Sequence changes at the interface between an antibody Fv and a FeoA-like domain

The target was the ferrous iron transporter FeoA-like domain-containing protein, and the binder was an antibody Fv made of a heavy chain (HC) and a light chain (LC). All structures and all effects on binding described here were computed, and none was measured. Residues were numbered sequentially along each chain as shown, not by an antibody numbering scheme.

Target sequence: MEQSILSELAVKGDCKVLKIAGDRAIKKRLLEMGFVKGTEIYVEKVAPLGDPMELVLKGYHLSLRRDEAKHVFIEKL

Starting design: VH: QVQLVQSGAEVKKPGASVKVSCKASGYTFTINVINWVRQAPGQGLEWMGWIYLKLGQTNYAQKVQGRVTMTADTSTSTAYMDLRSLRSDDTAVYYCARNELDEDTYILISMHVWGQGTTVTVSS VL: DIVMTQTPLSLSVTPGQPASISCKSSQSLLTRFGENLLYWYLQKPGQPPQLLIYEASNRASGVPDRFSGSGSGTDFTLKISRVEAEDVGIYYCMQDSPGPPTFGQGTKVEIK

Predicted structure:
Amino acid sequence: MEQSILSELAVKGDCKVLKIAGDRAIKKRLLEMGFVKGTEIYVEKVAPLGDPMELVLKGYHLSLRRDEAKHVFIEKL
Amino acid sequence: QVQLVQSGAEVKKPGASVKVSCKASGYTFTINVINWVRQAPGQGLEWMGWIYLKLGQTNYAQKVQGRVTMTADTSTSTAYMDLRSLRSDDTAVYYCARNELDEDTYILISMHVWGQGTTVTVSS
Amino acid sequence: DIVMTQTPLSLSVTPGQPASISCKSSQSLLTRFGENLLYWYLQKPGQPPQLLIYEASNRASGVPDRFSGSGSGTDFTLKISRVEAEDVGIYYCMQDSPGPPTFGQGTKVEIK
């Protein structure tokens, strides 16, 4: 299983959350956004300037900047 | 001190449905994942799925996909597991198990707190 | 799904003697970030499972220090340095990868 970080996942890529990292504030934000272990994420697109990433989590859309996404550890599907 | 209190025992016929509740007490946390795990008589533990209470996200075991629905009512801190089209081999004790989140480090410990279990018997 | 295999399936122990339970996974549970996604639970007679060890080697709060977990990758061990009567029950290992969590088949520990 290939383990990586979300900020490096290609557009149209699929993954599952392995864990989150960063300080307490970043972890709290990411958990509140739905980045819990086992959650499936799909990278729908990236905004025209290359940031943020546009994600789909369990049927809803979420924008996440790469400097936050680097704290989401993943397993590629 | 978090406790999980489940609904009482159920006896069902094949083809019926059952809905088990799991109420958290002492809960002060908004980020909460509830797992459902069952144990057939004399058998081991089988994971059925989880629900993330805050957003209602679910993940189901393949074996029960299509027959199970997990829901939550965050206002009452209660999770529900609805299992449909019951078969005799669904006879089991059904547990809810909550992940523990350390509020200081936000490290997650899976299936730390368990409910008392709900016996579901499916017989003709 | 990751298959978890426990040995032995049953263990009869004289009080005060050590016990050792093995758990093997069909895939490595060691992440590239240094964590082993392996848990140990005890289910005492008539009770729900209770957590003993998380991430292979960390004792959960309130668990006596006679319980220890070790191992990495695919091979893990739970040791009880001196078995007491209250340790009777069925011990399960569990893997907690992002896929479906799976349990070993259980090891029944009895006092003889």
């Amino acid at each position: 299983m290939e383990q990586s970080i979300l900020s490096e996942l290609a557009v149209k890529g699929d993954c599952k959350v392995l864990k989150i990292a960063g300080d307490r504030a970043i972890k709290k934000r990411l958990l509140e956004m739905g980045f819990v272990k086992g959650t499936e994420i799909y990278v729908e697109k990236v905004a025209p300037l290359g940031d943020p990433m546009e994600l789909v989590l369990k049927g809803y859309h979420l924008s996440l900047r790469r400097d936050e996404a680097k704290h989401v550890f993943i397993e590629k599907l | 001190q978090v406790q999980l209190v489940q609904s009482g025992a159920e006896v069902k016929k094949p083809g019926a449905s059952v809905k088990v509740s799991c109420k958290a007490s002492g809960y002060t946390f908004t980020i909460n994942v509830i797992n459902w795990v069952r144990q057939a008589p004399g058998q081991g533990l089988e994971w059925m799925g989880w629900i993330y209470l805050k957003l209602g996200q679910t993940n189901y075991a393949q074996k029960v996909q299509g027959r199970v629905t997990m829901t939550a009512d965050t206002s009452t801190s209660t999770a529900y597991m609805d299992l449909r089209s019951l078969r005799s081999d669904d006879t089991a004790v059904y547990y809810c198990a909550r992940n523990e989140l350390d509020e200081d480090t936000y490290i997650l410990i899976s299936m730390h707190v368990w409910g008392q279990g709900t016996t579901v018997t499916v017989s003709s | 799904d990751i298959v978890m295999t426990q040995t032995p399936l049953s263990l009869s122990v004289t009080p005060g003697q050590p016990a050792s339970i093995s758990c093997k996974s069909s895939q490595s549970l060691l992440t590239r970030f240094g964590e082993n996604l392996l848990y140990w639970y005890l289910q005492k007679p008539g009770q729900p499972p209770q957590l003993l060890i998380y991430e292979a080697s960390n004792r959960a709060s309130g668990v006596p220090d006679r319980f220890s977990g070790s191992g990495s990758g695919t091979d893990f061990t739970l040791k009880i340095s001196r078995v007491e009567a209250e340790d009777v029950g069925i011990y399960y290992c569990m893997q907690d990868s992002p896929g479906p969590p799976t349990f070993g088949q259980g090891t029944k520990v009895e006092i003889k």

In the starting model, the heavy chain covered a target helix and the loop after it. HC Ile31 (CDR-H1) packed against target Leu31 and Glu32, while HC Val33 and HC Trp50 met target Val36. The side chain of HC Tyr52 (CDR-H2) hydrogen-bonded to the backbone of target Leu31 and packed on Gly34 and Val36. In CDR-H3, HC Tyr106 lay across target Arg24, Lys27, Lys28 and Leu31, and the backbones of HC Glu103 and HC Thr105 hydrogen-bonded to Arg24 and Lys27. The light chain covered a neighbouring strand surface. LC Thr31 and LC Phe33 packed on target Leu18, LC Pro98 lay over Lys16, Val17, Leu18 and Glu75, and LC Glu35 and LC Asp96 formed salt bridges with Lys19 and Lys37. LC Arg32 hydrogen-bonded to target Gln3. Each trial below tested a pair of substitutions on the incumbent, the best design up to that point.

Trial 1 computed HC I31N and HC E103W against the incumbent; the prediction was strongly negative for binding. HC Ile31 in CDR-H1 had packed on target Leu31 and Glu32, and the backbone of HC Glu103 in CDR-H3 had hydrogen-bonded to target Arg24. The variant could not be placed reliably, so its new contacts are unknown. Asn is more polar than Ile and probably a poorer partner for Leu31, but the two substitutions were not separated. The starting design remained the incumbent.

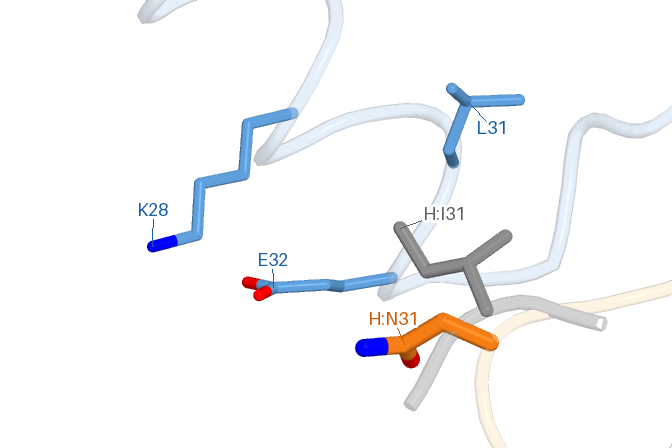
Close-up of HC I31N laid onto the earlier design's pose, with the old side chain in gray, the new one in orange and target residues Lys28, Leu31 and Glu32 in blue. Each close-up shows one of several predicted models, with close polar atoms joined by dashes; the text follows the consensus of the predictions, so the two can differ.

Trial 2 paired HC Y52L with HC D104N: a much worse binder, by prediction. HC Tyr52 in CDR-H2 had hydrogen-bonded through its side chain to the backbone of target Leu31 while packing on Gly34 and Val36. HC Asp104 in CDR-H3 had only grazed target Arg24. No trustworthy pose emerged for either replacement. Leu has no polar group with which to replace the Tyr hydrogen bond, which may account for part of the loss. The incumbent was unchanged.

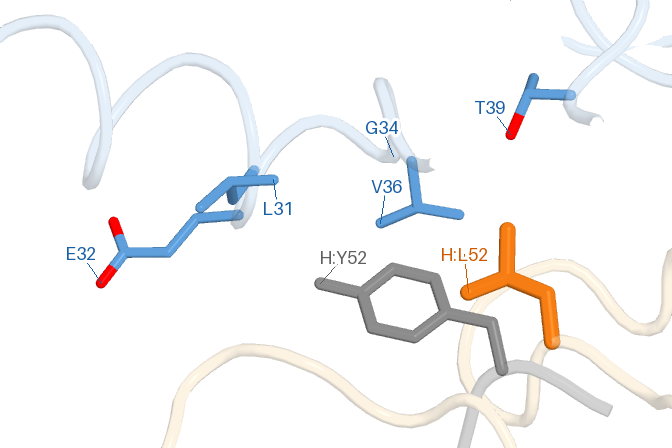
Close-up of HC Y52L with target residues Leu31, Glu32, Gly34, Val36 and Thr39.

Trial 3 joined HC I31F to LC D96G, and the predicted affinity class was severely compromised. HC Ile31 had packed on target Leu31 and Glu32. LC Asp96 in CDR-L3 had held target Lys37 twice, by a backbone hydrogen bond and by a salt bridge. The variant's placement was too uncertain to read. Gly carries no charge, so the salt bridge to Lys37 could not have survived, a probable contribution to the result; the effect of Phe at HC 31 cannot be isolated. The incumbent stayed in place.

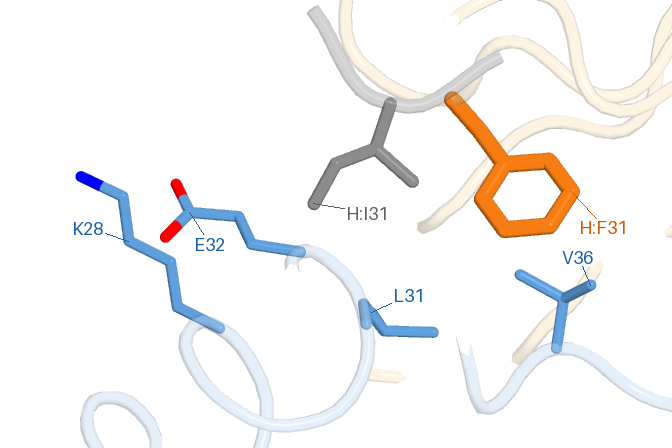
Close-up of HC I31F laid onto the earlier design's pose, with target residues Lys28, Leu31, Glu32 and Val36.

Trial 4 combined HC F29S with LC R32I, and binding to the target was predicted to be improved. HC residue 29 in CDR-H1 made no steady target contact before or after the change. LC Arg32 in CDR-L1 had packed on target Gln3 and bonded to it through both backbone and side chain. LC Ile32 kept the packing and its own backbone hydrogen bond, but lost the side-chain bond. HC Lys54 also ceased to pack on target Glu32. These contacts show what was retained, not why binding should improve, and the credit cannot be divided. Both substitutions were carried forward in the new incumbent.

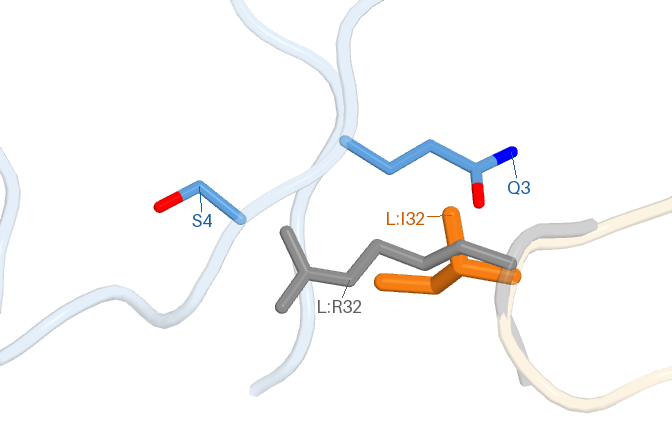
Close-up of LC R32I with target residues Gln3 and Ser4.

Trial 5 tested LC F33K with LC D96N; the predicted binding verdict was highly unfavorable. In the incumbent, LC Phe33 in CDR-L1 packed on target Leu18, Lys19 and Phe73, while LC Asp96 bonded to Lys37 through its backbone and its charge. The new arrangement could not be modelled with confidence. Lys probably suited this site poorly because it set a positive charge beside target Lys19, and Asn, being neutral, could not replace the salt bridge to Lys37. The pair was dropped.

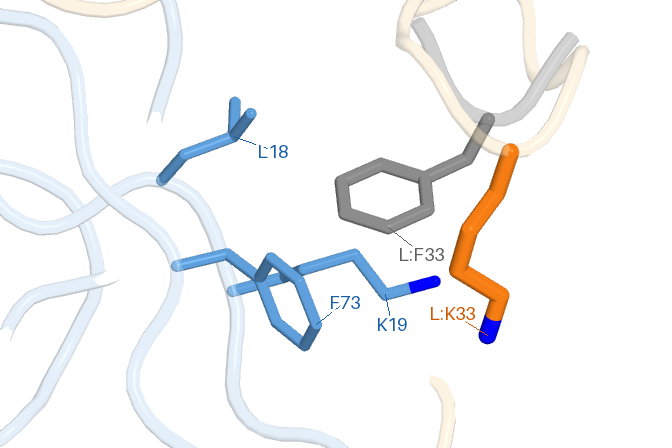
Close-up of LC F33K laid onto the earlier design's pose, with target residues Leu18, Lys19 and Phe73.

Trial 6 computed HC Y106G and LC E35R against the incumbent; the outcome was predicted to be strongly negative for binding. HC Tyr106 in CDR-H3 had packed on target Arg24, Lys27 and Lys28, with a backbone hydrogen bond to Lys27. LC Glu35 in CDR-L1 had packed on target Lys19 and formed a salt bridge with it. The model gave no dependable position for either new residue. A likely reason is that Gly removed the aromatic surface while Arg turned an attraction to Lys19 into a repulsion. The incumbent was kept.

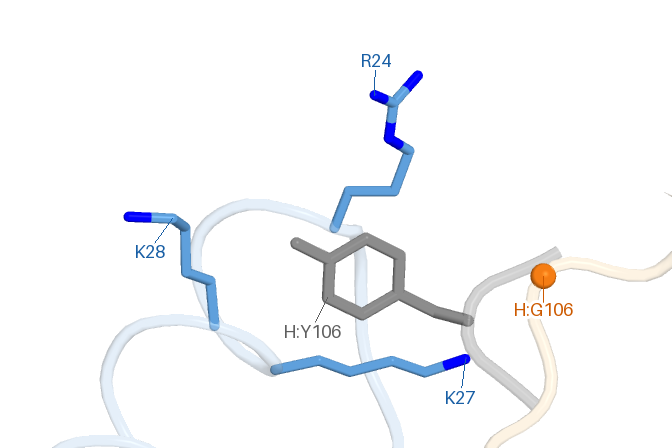
Close-up of HC Y106G laid onto the earlier design's pose, with target residues Arg24, Lys27 and Lys28.

Trial 7 paired HC I31L with LC I32P: predicted to be a much worse binder. HC Leu31 merely brushed target Leu31 and Glu32, where Ile had packed on both. LC Pro32 still packed on target Gln3 but lost the backbone hydrogen bond that LC Ile32 had made there. HC Val33 also lost its packing on target Val36. The weakened contacts in both chains fit the prediction, though neither substitution can be blamed alone. The incumbent did not change.

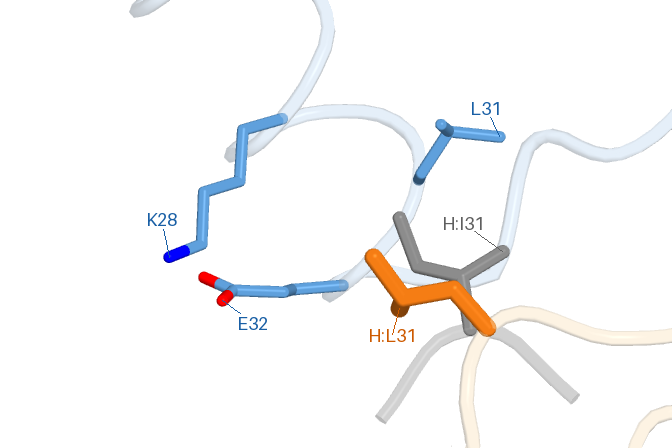
Close-up of HC I31L with target residues Lys28, Leu31 and Glu32.

Trial 8 joined HC I31V to LC T31G, and the predicted affinity class was again severely compromised. HC Val31 still packed on target Leu31 and Glu32. In CDR-L1, LC Thr31 had packed on target Leu18, but LC Gly31 made no steady contact, and LC Phe33 lost its packing on Leu18 as well. Gly has no side chain to cover Leu18, which plausibly explains part of the loss; the smaller Val may also have mattered. Neither substitution was retained.

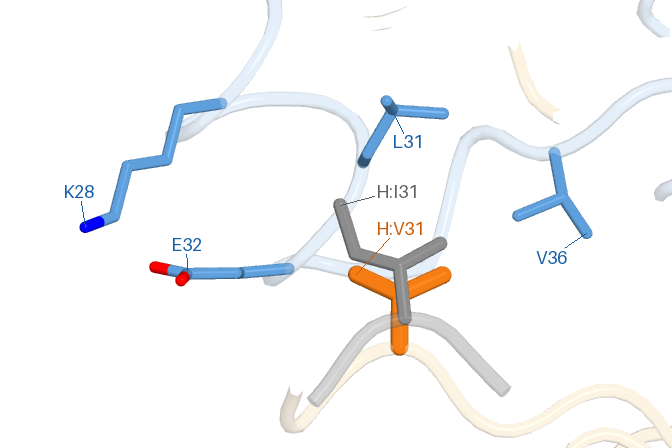
Close-up of HC I31V with target residues Lys28, Leu31, Glu32 and Val36.

Trial 9 combined HC Y52W with LC D96N, and binding to the target was predicted to be badly impaired. HC Tyr52 had joined a side-chain hydrogen bond to the backbone of target Leu31 with packing on Gly34 and Val36, and LC Asp96 had held Lys37. Neither replacement settled into a credible pose. Trp is aromatic but bulkier than Tyr, so it may have fitted poorly, while Asn again lacked the charge for Lys37. The incumbent stood.

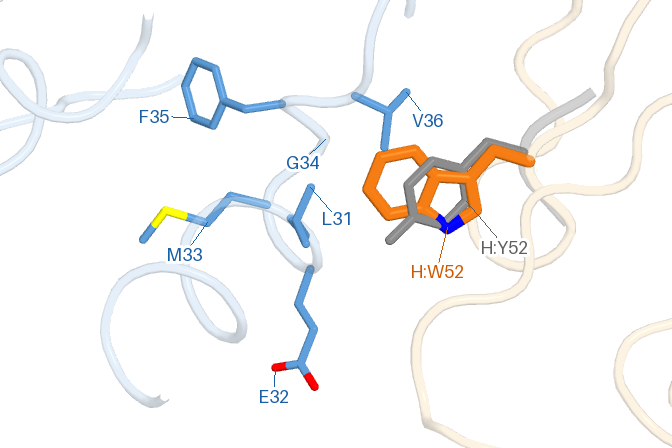
Close-up of HC Y52W with target residues Leu31, Glu32, Met33, Gly34, Phe35 and Val36.

Trial 10 tested LC L29I with LC P98F; the predicted binding verdict was highly unfavorable. LC Leu29 in CDR-L1 had only skimmed target Met1, and LC Ile29 made no steady contact. In CDR-L3, LC Pro98 had packed on target Lys16, Val17, Leu18 and Glu75; LC Phe98 kept Leu18 and Glu75 but exchanged the other two for Met1 and Gln3. New contacts included HC Gln57 on Gly34, LC Ile32 on Phe73 and a backbone hydrogen bond from LC Gly99 to Glu75. Against these, HC Ile31 lost Glu32, and LC Thr31 and LC Phe33 both lost Leu18. The larger Phe probably disturbed the surrounding packing. The substitutions were set aside.

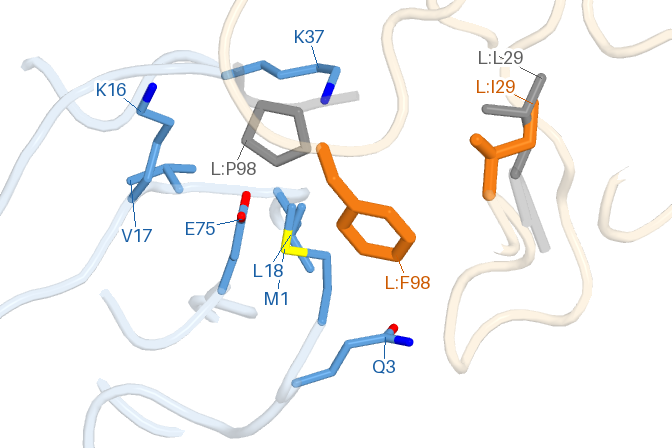
Close-up of LC P98F and LC L29I with target residues Met1, Gln3, Lys16, Val17, Leu18, Lys37 and Glu75.

Trial 11 computed LC T31S and LC E35Y against the incumbent; the prediction was strongly negative for binding. LC Thr31 had packed on target Leu18, and LC Glu35 had paired its negative charge with Lys19. The new contacts could not be read with any confidence. Tyr is neutral at ordinary pH and could not restore that salt bridge, a likely factor, although the change to Ser was not tested separately. The incumbent remained.

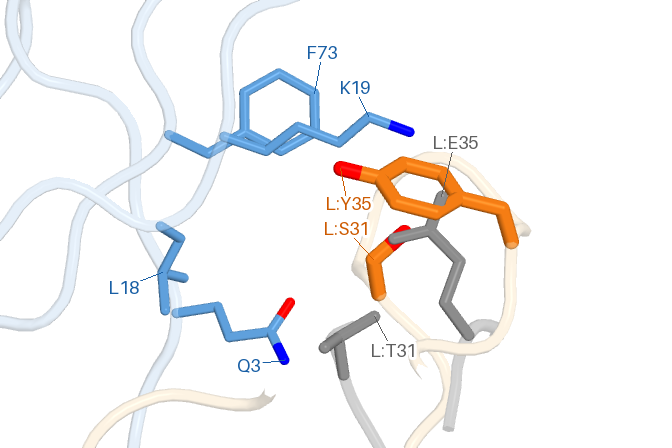
Close-up of LC E35Y and LC T31S with target residues Gln3, Leu18, Lys19 and Phe73.

Trial 12 paired HC S29F, which restored the starting residue, with LC T31N: a much worse binder, as modelled. HC Ser29 had made no steady target contact, whereas LC Thr31 had packed on target Leu18. The variant produced no pose that could be relied on. Asn is more polar than Thr and was probably less suited to Leu18, but the reversal at HC 29 may have contributed. Neither change was adopted.

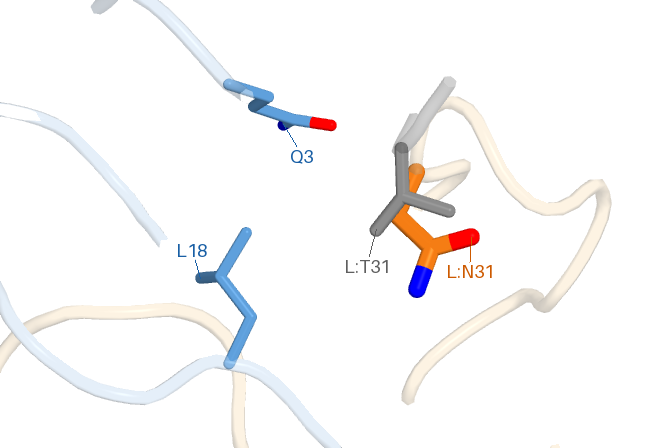
Close-up of LC T31N with target residues Gln3 and Leu18.

Trial 13 joined HC Q57L to HC T105S, and the predicted affinity class was improved. HC Gln57 in CDR-H2 had lightly touched target Gly34, Val36, Thr39, Leu57, Lys58 and Tyr60 without settling on any of them; HC Leu57 packed firmly on Gly34 and Tyr60. In CDR-H3, HC Thr105 had grazed target Lys27, while HC Ser105 made a backbone hydrogen bond to it. Leu, being nonpolar, probably suited the packing surface better than Gln, though the two gains came together. Both substitutions entered the new incumbent.

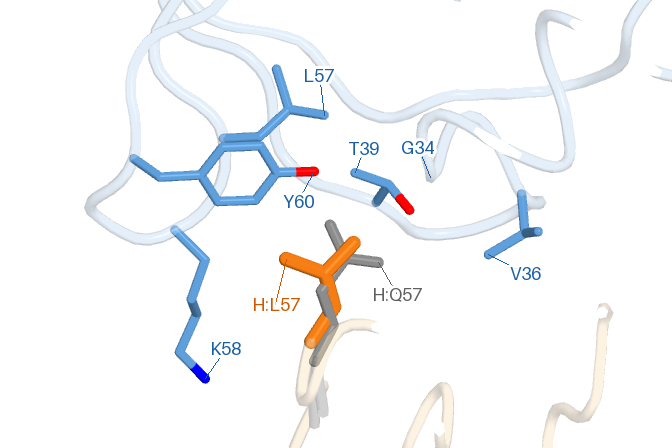
Close-up of HC Q57L with target residues Gly34, Val36, Thr39, Leu57, Lys58 and Tyr60.

Trial 14 combined HC I31Y with HC E103P, and binding to the target was predicted to be plainly impaired. HC Tyr31 kept the packing on target Leu31 and Glu32 and added a hydrogen bond to Glu32. HC Glu103 had held target Arg24 by a backbone hydrogen bond and a salt bridge, but HC Pro103 scarcely met it. HC Lys54, HC Leu55 and HC Leu101 gained packing on Glu32, Met33 and Leu31, while HC Tyr106 lost Arg24 and Lys28 and HC Leu108 lost Val36. The uncharged Pro could not keep the salt bridge, a probable reason for the decline. The incumbent was retained.

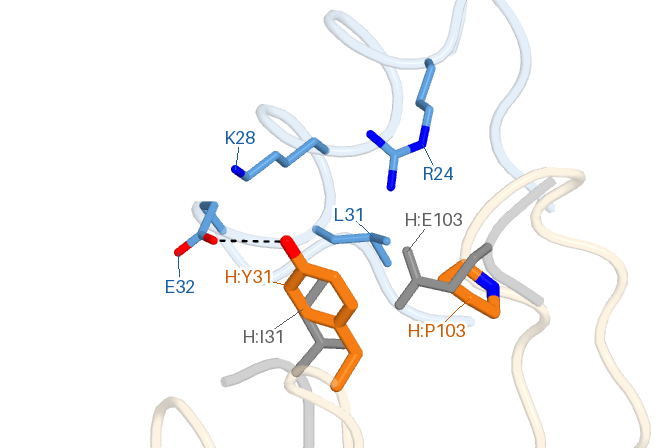
Close-up of HC I31Y and HC E103P with target residues Arg24, Lys28, Leu31 and Glu32.

Trial 15 tested HC Y106R with LC F33Y; the predicted binding verdict was highly unfavorable. HC Tyr106 had packed on target Arg24, Lys27, Lys28 and Leu31, and LC Phe33 on Leu18, Lys19 and Phe73. No confident reading of the altered interface was possible. Arg probably met repulsion from the three basic target residues, while the contribution of the more polar Tyr at LC 33 remained unresolved. The incumbent from trial 13 therefore stood as the overall best. It carried HC F29S, HC Q57L, HC T105S and LC R32I, and was predicted to bind far better than the starting design.

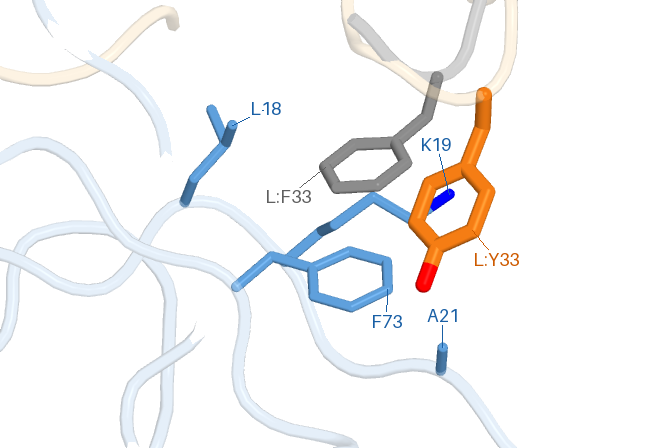
Close-up of LC F33Y laid onto the earlier design's pose, with target residues Leu18, Lys19, Ala21 and Phe73.

Final design: VH: QVQLVQSGAEVKKPGASVKVSCKASGYTSTINVINWVRQAPGQGLEWMGWIYLKLGLTNYAQKVQGRVTMTADTSTSTAYMDLRSLRSDDTAVYYCARNELDEDSYILISMHVWGQGTTVTVSS VL: DIVMTQTPLSLSVTPGQPASISCKSSQSLLTIFGENLLYWYLQKPGQPPQLLIYEASNRASGVPDRFSGSGSGTDFTLKISRVEAEDVGIYYCMQDSPGPPTFGQGTKVEIK

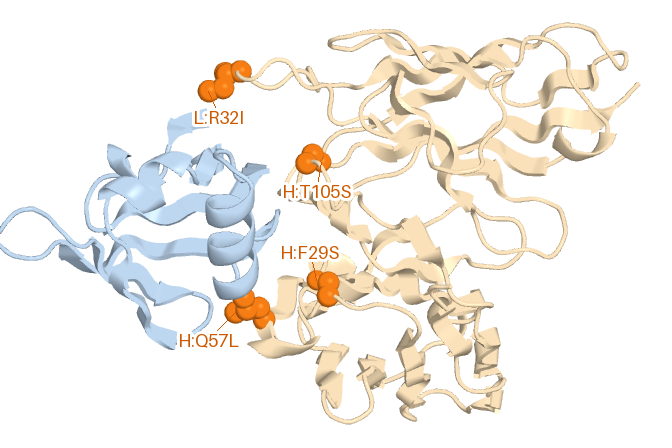
The whole final complex, with the target in pale blue, the binder in pale orange and the side chains that differ from the start shown as orange spheres.

Taken together, the predictions favored a binder that matched a mixed surface of nonpolar patches and basic residues. On the heavy chain, they favored Ile at 31 against target Leu31 and Glu32, and Tyr at 52, which combined packing with a hydrogen bond to the Leu31 backbone. They also favored an aromatic Tyr at 106 over the basic cluster, where neither Gly nor Arg served, and Glu at 103 facing Arg24. Leu at 57 appeared to suit Gly34 and Tyr60, with Ser at 105 beside Lys27.

On the light chain, the predictions favored acidic side chains at 35 and 96, opposite target Lys19 and Lys37; every neutral or basic replacement tried there accompanied a large predicted loss. Thr at 31, Phe at 33 and the compact Pro at 98 appeared to suit the nonpolar surface around Leu18, and Ile at 32 kept a useful backbone bond to Gln3. The changes to avoid were added positive charge near the target's Lys and Arg residues, loss of the acidic partners, and replacement of the small or nonpolar residues around Leu18. Because every trial changed two positions at once, these remain inferences about each site, not isolated effects.